Scientist: How does a binder cover a long, greasy helical surface while accommodating the charged side chains along its edges? That is the problem posed by this site on UPF0122 protein YlxM from Bacillus subtilis.

The target sequence is: MSLEKTTRMNYLFDFYQSLLTSKQKSYMSLYYLDDFSLGEIAEEYEVSRQAVYDNIKRTEAMLEQYEEKLLLLKKFQERKEMFNKLKELASGSKEEEEITALIEALEKLD

The starting minibinder, 72 residues forming two helices, is: SAEAVRQFGIGILRLLLALLQWIKEEGQAFGRVGKAQGKLTPGLRRDIQAFLRRVARIKRAFSKILNRVKAS

Modelled complex:
């Protein structure tokens, strides 16, 4: 699995994990966040490696489907660049501190 | 000029308010997708509504700044 794929799945999991079942969240968290192998997860949950792999692959597809519907990752990436530019443009204005603080509050909303 | 700088600031603030509207619509869409998928638990509903209240608070703060700049 490529570094780019892993990075993307971490972002999608961050955005959409509340829309997954508890089992899906657990497997994805162990695999992508805690670097467990498929064998280690299978041992922990007393299931086959194939069952773990199948669940993870189904979950990855589901996360991509949520992103197709909602575009939260795409819009987050677009807004990140725009927020940095807007903070720059507000620099030196009378309202700079207020605008920057509110942009930073926006950035925390995810 | 001073008027040009002021109009530029008004433009920036209006863009920020438009972004807030998009963020609000994203939160609402997340709720609709969660409901359609049978995943909209009471906990998730509360989290989405808290998020939307924060967006509304920030939107009001930007609107106050915009009104102050327009009046100056």
């Amino acid at each position: 699995m490529s570094l780019e794929k892993t990075t993307r799945m971490n972002y999608l999991f961050d955005f959409y994990q509340s829309l997954l079942t508890s089992k899906q969240k657990s497997y994805m968290s162990l695999y992508y966040l805690d670097d467990f192998s498929l064998g280690e997860i299978a041992e922990e949950y007393e299931v086959s490696r194939q069952a773990v792999y199948d669940n993870i692959k189904r979950t990855e597809a589901m996360l991509e489907q949520y992103e197709e519907k909602l575009l939260l990752l795409k819009k987050f990436q677009e807004r990140k660049e725009m927020f940095n530019k807007l903070k720059e443009l507000a620099s030196g204005s009378k309202e700079e501190e207020e605008i920057t603080a509110l942009i930073e509050a926006l950035e925390k909303l995810d | 000029s001073a008027e040009a700088v002021r109009q530029f600031g008004i433009g920036i603030l209006r863009l920020l308010l438009a972004l807030l509207q998009w963020i609000k619509e994203e939160g609402q869409a997340f709720g609709r997708v969660g409901k359609a998928q049978g995943k909209l638990t009471p906990g998730l509903r509360r989290d989405i509504q808290a998020f939307l209240r924060r967006v509304a608070r920030i939107k009001r703060a930007f609107s106050k700044i915009l009104n102050r700049v327009k009046a100056s």

Colleague: All the structures and binding effects here come from calculation, not experiment. Each trial modifies the incumbent, the best design so far, and is judged against it.

Scientist: What happens with Lys39Leu and Arg68Lys in the binder?

Colleague: The pair is computed to be strongly unfavorable. In the incumbent, loop residue Lys39 rests against target Leu19, and Arg68 on helix 2 forms a salt bridge with target Glu98. The variant cannot be placed reliably, so whether lysine keeps that bridge is unknown.

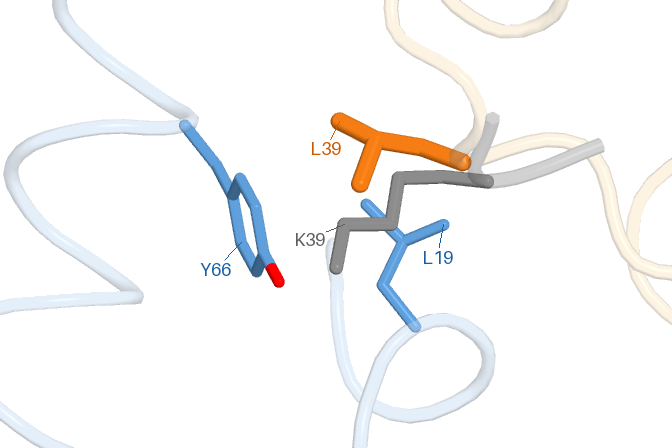
Lys39Leu near target Leu19 and Tyr66, with the old binder overlaid on the new pose, the old side chain gray, the new orange and target residues blue. Each close-up shows one of several predicted models, with close polar atoms joined by dashes; only those that persist from model to model count as bonds in the text.

Scientist: And Leu19Trp with Glu26Gln, on helix 1?

Colleague: These are also computed to be very unfavorable. Binder Leu19 lies against target Arg79, Met82 and Phe83, while Glu26 pairs with that same arginine. Added bulk or lost charge could be responsible, but there is no dependable pose to consult.

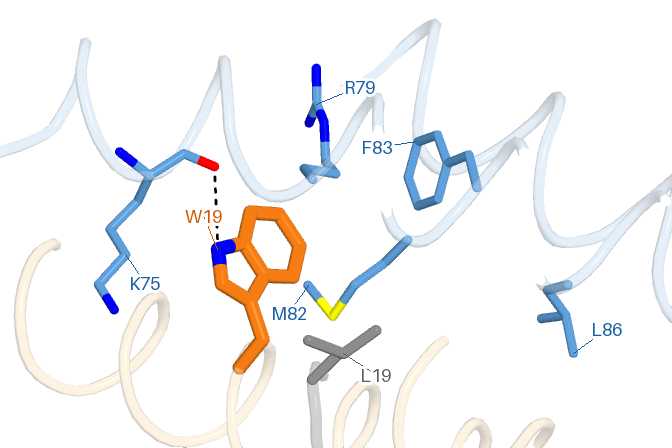
Leu19Trp beside target Arg79, Met82 and Phe83.

Scientist: What about Ile12Tyr with Arg54Leu?

Colleague: The computed effect is again heavily unfavorable. Ile12 on helix 1 meets target Leu86 and Leu89, and Arg54 on helix 2 meets target Leu109. Tyrosine may fit poorly among leucines, though the new arrangement is uncertain and neither substitution is isolated.

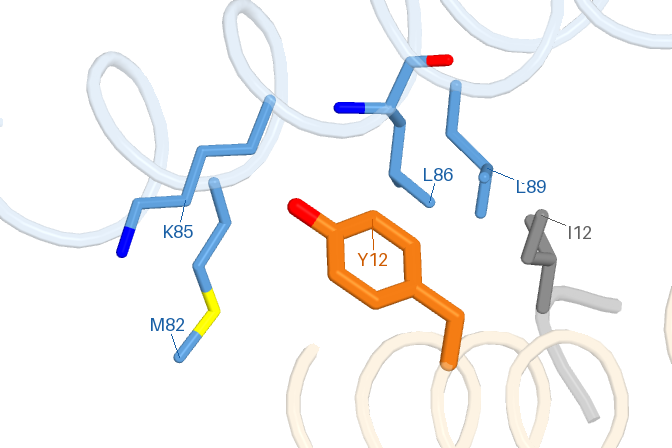
Ile12Tyr with target Met82, Lys85, Leu86 and Leu89.

Scientist: How does Phe8Arg fare alone?

Colleague: It is computed to be favorable and becomes the incumbent. Phe8, early in helix 1, leans on target Leu89. Arginine only grazes target Leu89 and Ser91, while binder Ile12 gains contact with target Ala90. This edge position may suit a flexible, water-loving side chain better than an aromatic ring.

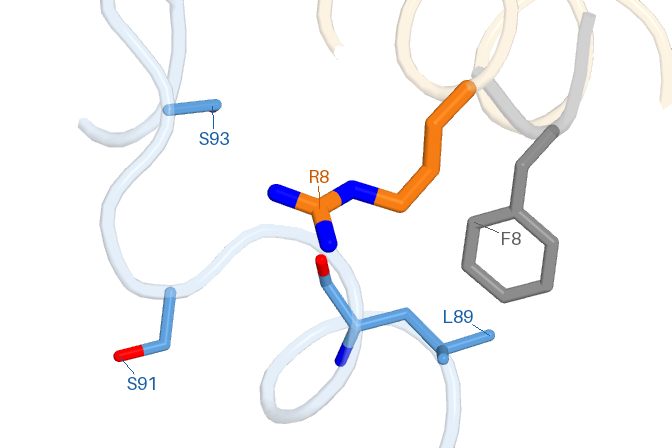
Phe8Arg near target Leu89, Ser91 and Ser93.

Scientist: Suppose Leu15Tyr, Gln37Trp, Ile65Asn and Val69Tyr come together?

Colleague: That set is computed to be strongly unfavorable. On helix 1, Leu15 touches target Leu86 and Gln37 touches target Tyr66. On helix 2, Ile65 covers target Glu98 and Leu102, and Val69 meets target Glu95. Larger rings and a polar replacement for isoleucine could disrupt this packing, but no trustworthy pose emerges.

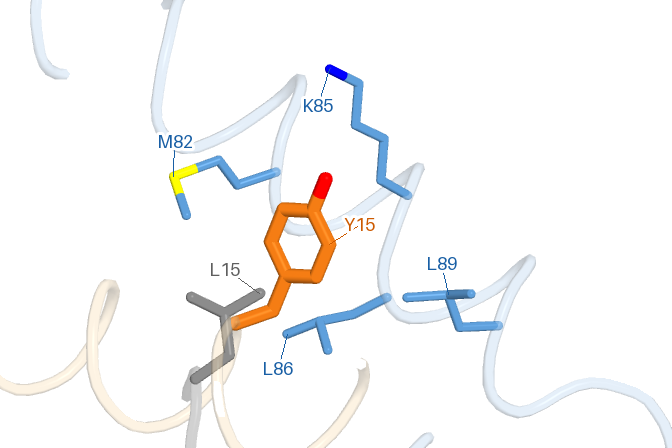
Leu15Tyr with target Met82, Lys85, Leu86 and Leu89.

Scientist: What do Ile12Val and Lys39Asp do?

Colleague: They are computed to be highly unfavorable. Ile12 nestles among target Leu86, Leu89, Ala90 and Ile99, a space valine would probably fill less well. Aspartate reverses the charge of Lys39 and shortens the chain that reaches target Leu19. With the binder's placement unresolved, either could matter.

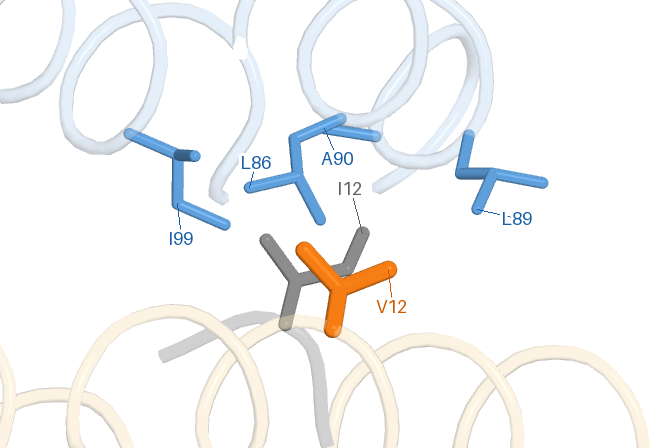
Ile12Val with target Leu86, Leu89, Ala90 and Ile99.

Scientist: And Ile12Tyr paired with Val33Phe?

Colleague: This pairing is computed to be sharply unfavorable. Phe33, late in helix 1, keeps valine's contacts with target Tyr66 and Leu70 and adds target Leu19 and Lys69. Tyr12, however, retains only target Leu89, and binder Leu16, Leu19 and Gln37 lose contacts too. Both trials containing Tyr12 fare badly, which casts suspicion on it without isolating it.

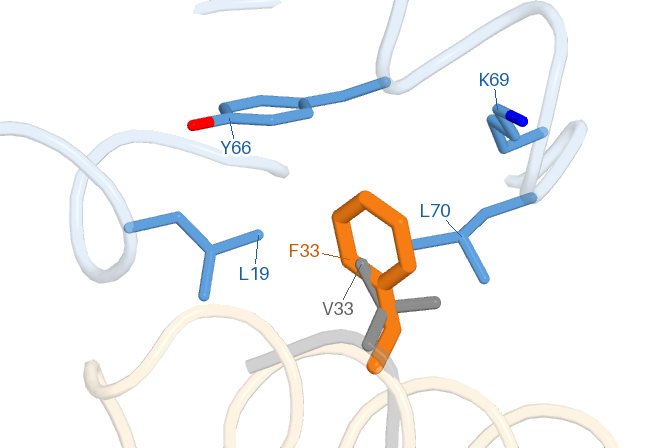
Val33Phe among target Leu19, Tyr66, Lys69 and Leu70.

Scientist: What comes of Trp22Gln with Ile58Val?

Colleague: Together they are computed to be favorable, and both are carried forward. Trp22 on helix 1 lies across target Lys75, Arg79 and Met82; glutamine stays against Lys75 and hydrogen bonds to Arg79. On helix 2, Val58 keeps isoleucine's contacts with target Ala105 and Leu109. An amide plausibly suits the basic patch, but the credit belongs to the pair.

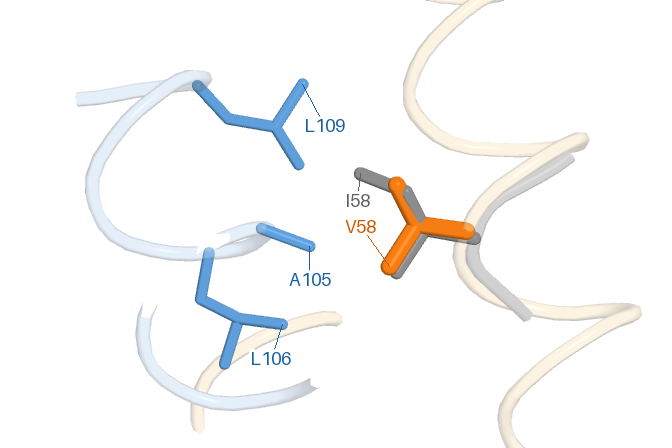
Ile58Val beside target Ala105, Leu106 and Leu109.

Scientist: How about Gly9Asn and Ile23Arg, both on helix 1?

Colleague: They are computed to be roughly neutral, so the incumbent stays. Where glycine only skims target Ile99, Asn9 packs against it and hydrogen bonds to target Ser93 and Glu95. Arg23 reaches target Asp110 for a salt bridge and the Leu109 backbone for a hydrogen bond, but puts positive charge beside target Arg79, isoleucine's packing partner. That repulsion, and packing lost by binder Ile12, Leu13 and Leu16, may cancel the gains.

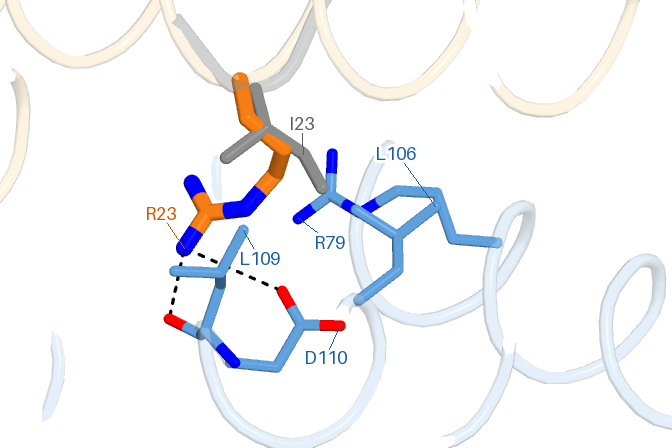
Ile23Arg with target Arg79, Leu109 and Asp110.

Scientist: What does Leu19Ala do by itself?

Colleague: Its computed effect is negligible, and it is not adopted. Alanine keeps target Phe83 but gives up Arg79 and Met82. Meanwhile binder Ile23 and Phe62 pick up target Leu109 and Leu106, respectively, which may compensate.

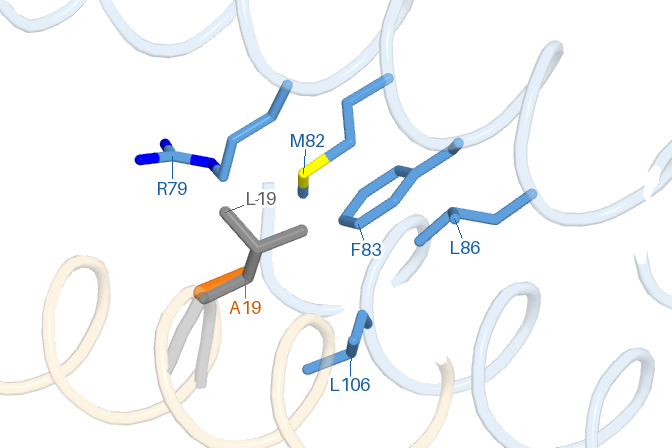
Leu19Ala near target Arg79, Met82 and Phe83.

Scientist: And Gln37Asp with Ile65Val?

Colleague: The pair is computed to make little difference, leaving the incumbent in place. Asp37 stays against target Tyr66 and adds a hydrogen bond to it, while Val65 still covers target Glu98 and Leu102. The shorter side chains seem adequate, with packing elsewhere both gained and lost.

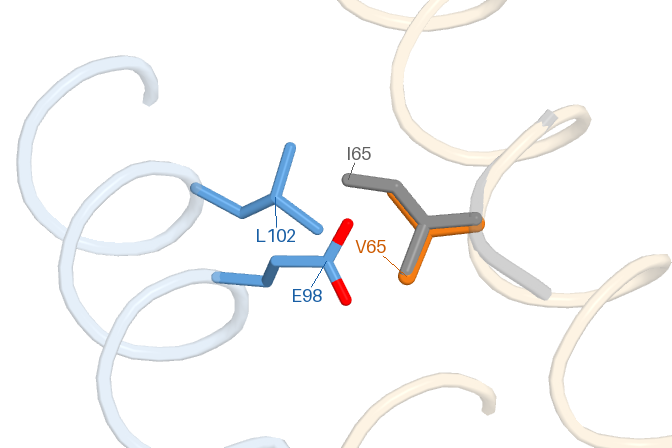
Ile65Val beside target Glu98 and Leu102.

Scientist: What of Leu44Thr and Arg68Asn, on helix 2?

Colleague: These too are computed to be about neutral, and neither is kept. Threonine touches target Ser18 as leucine does. Asn68 loses the salt bridge to target Glu98 and finds no lasting partner, suggesting that this bridge is dispensable.

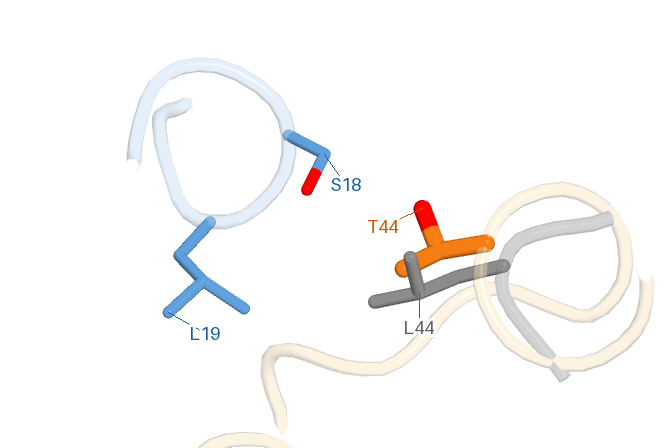
Leu44Thr near target Ser18 and Leu19.

Scientist: How do Ile12Leu, Leu13Trp, Gly34Trp and Leu44Ile fare together?

Colleague: The combination is computed to be very unfavorable. Trp13 adds target Leu102 to leucine's contact with Ile99, and Trp34 engages target Ser18 and Leu19, where glycine hardly reaches. But Leu12 holds only target Leu86, Ile44 lets go of target Ser18, and binder Val58 loses target Ala105 and Leu109. The large rings may gain local contact at the expense of the overall fit.

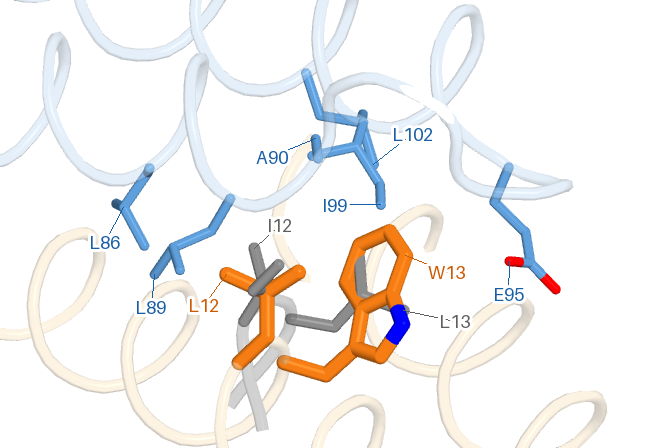
Ile12Leu and Leu13Trp with target Leu86, Leu89, Ile99 and Leu102.

Scientist: What if Gly9Asn, Leu19Ala and Ile23Arg are combined with Leu20Ala?

Colleague: That is computed to be slightly favorable and gives a new incumbent. Asn9 hydrogen bonds to target Glu95, Ala19 keeps target Phe83, and Arg23 bridges to target Asp110, still close to Arg79. Ala20 largely withdraws from target Leu106, which binder Val58 and Phe62 now contact. Trimming helix 1 may let helix 2 settle in, although Leu20Ala is never tested alone.

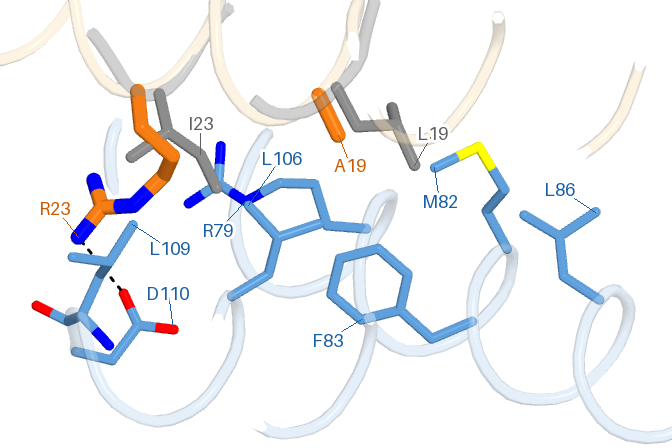
Ile23Arg and Leu19Ala with target Arg79, Phe83, Leu109 and Asp110.

Scientist: And Leu15Ala with Phe62Ile?

Colleague: By a small margin, they are computed to be favorable, and both are retained. Ala15 merely brushes target Met82 and Leu86, where leucine rests against Leu86. Ile62 preserves the ring's contacts with target Leu102 and Leu106. Binder Asn9 gains target Ser93 and Ile99, and Val58 regains target Ala105, so smaller side chains may allow better seating.

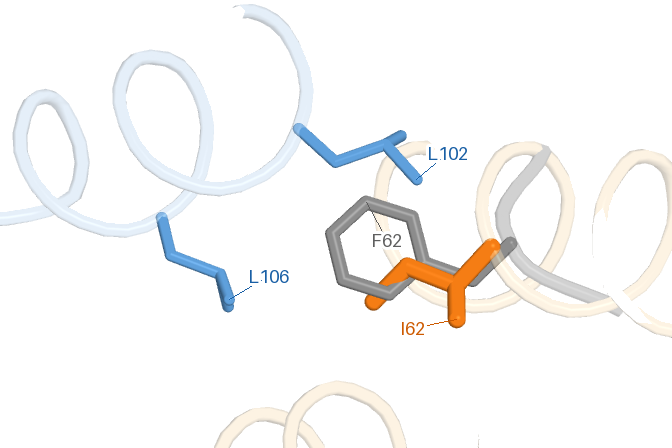
Phe62Ile beside target Leu102 and Leu106.

Scientist: What happens with Arg8Leu, Phe30Met, Gln37Trp and Ile62Asp?

Colleague: They are computed to be strongly unfavorable. In the incumbent, Arg8 hydrogen bonds to the backbone of target Leu89, Phe30 sits among target Tyr16, Leu19 and Leu72, and Gln37 meets target Tyr66. Ile62 faces target leucines, where burying aspartate would probably be costly. The variant has no reliable pose, so the cause remains open.

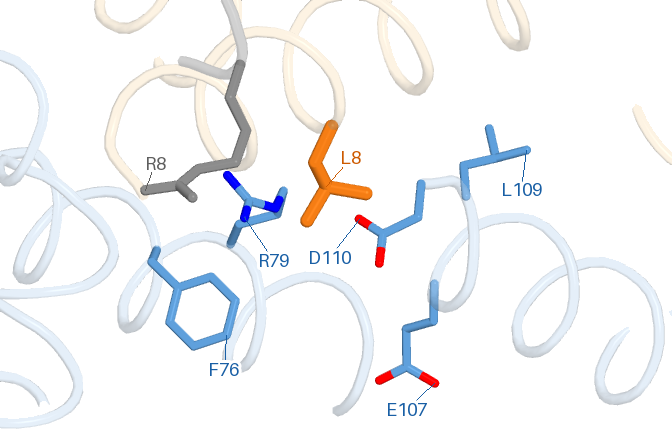
Arg8Leu, with the old binder overlaid on the new pose, and target Phe76, Arg79, Leu109 and Asp110.

Scientist: Which design comes out best overall?

Colleague: The one carrying Phe8Arg, Gly9Asn, Leu15Ala, Leu19Ala, Leu20Ala, Trp22Gln, Ile23Arg, Ile58Val and Phe62Ile. It is computed to be far more favorable than the start, with a confidently predicted interface.

Its sequence is: SAEAVRQRNIGILRALLAAAQQRKEEGQAFGRVGKAQGKLTPGLRRDIQAFLRRVARVKRAISKILNRVKAS

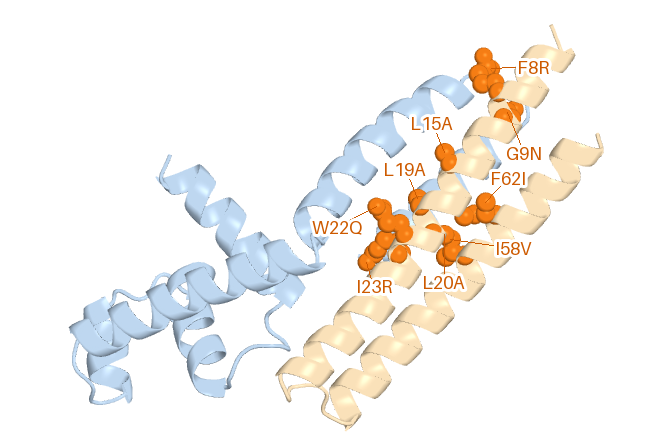
The whole final complex, with the target pale blue, the binder pale orange and side chains that differ from the start as orange spheres.

Scientist: So what does this target want from a binder?

Colleague: The predictions favor a hydrophobic core of moderate-sized side chains. Binder Ile12 and Leu16 cover the target surface around Leu86, while Val58 and Ile62 follow the target helix from Leu102 to Leu109. Farther along, binder Phe30 and Val33 cover the patch around target Tyr16 and Leu70. Alanine suffices at binder positions 15, 19 and 20.

Around that core, they favor polar side chains: Arg8 at the backbone of target Leu89, Asn9 at target Ser93 and Glu95, Gln22 and Glu26 at target Arg79, and Arg23 at target Asp110. They argue against replacing Ile12, crowding the interface with new aromatic rings or putting charge against the target's central leucines, though each of those warnings rests on substitutions made in groups.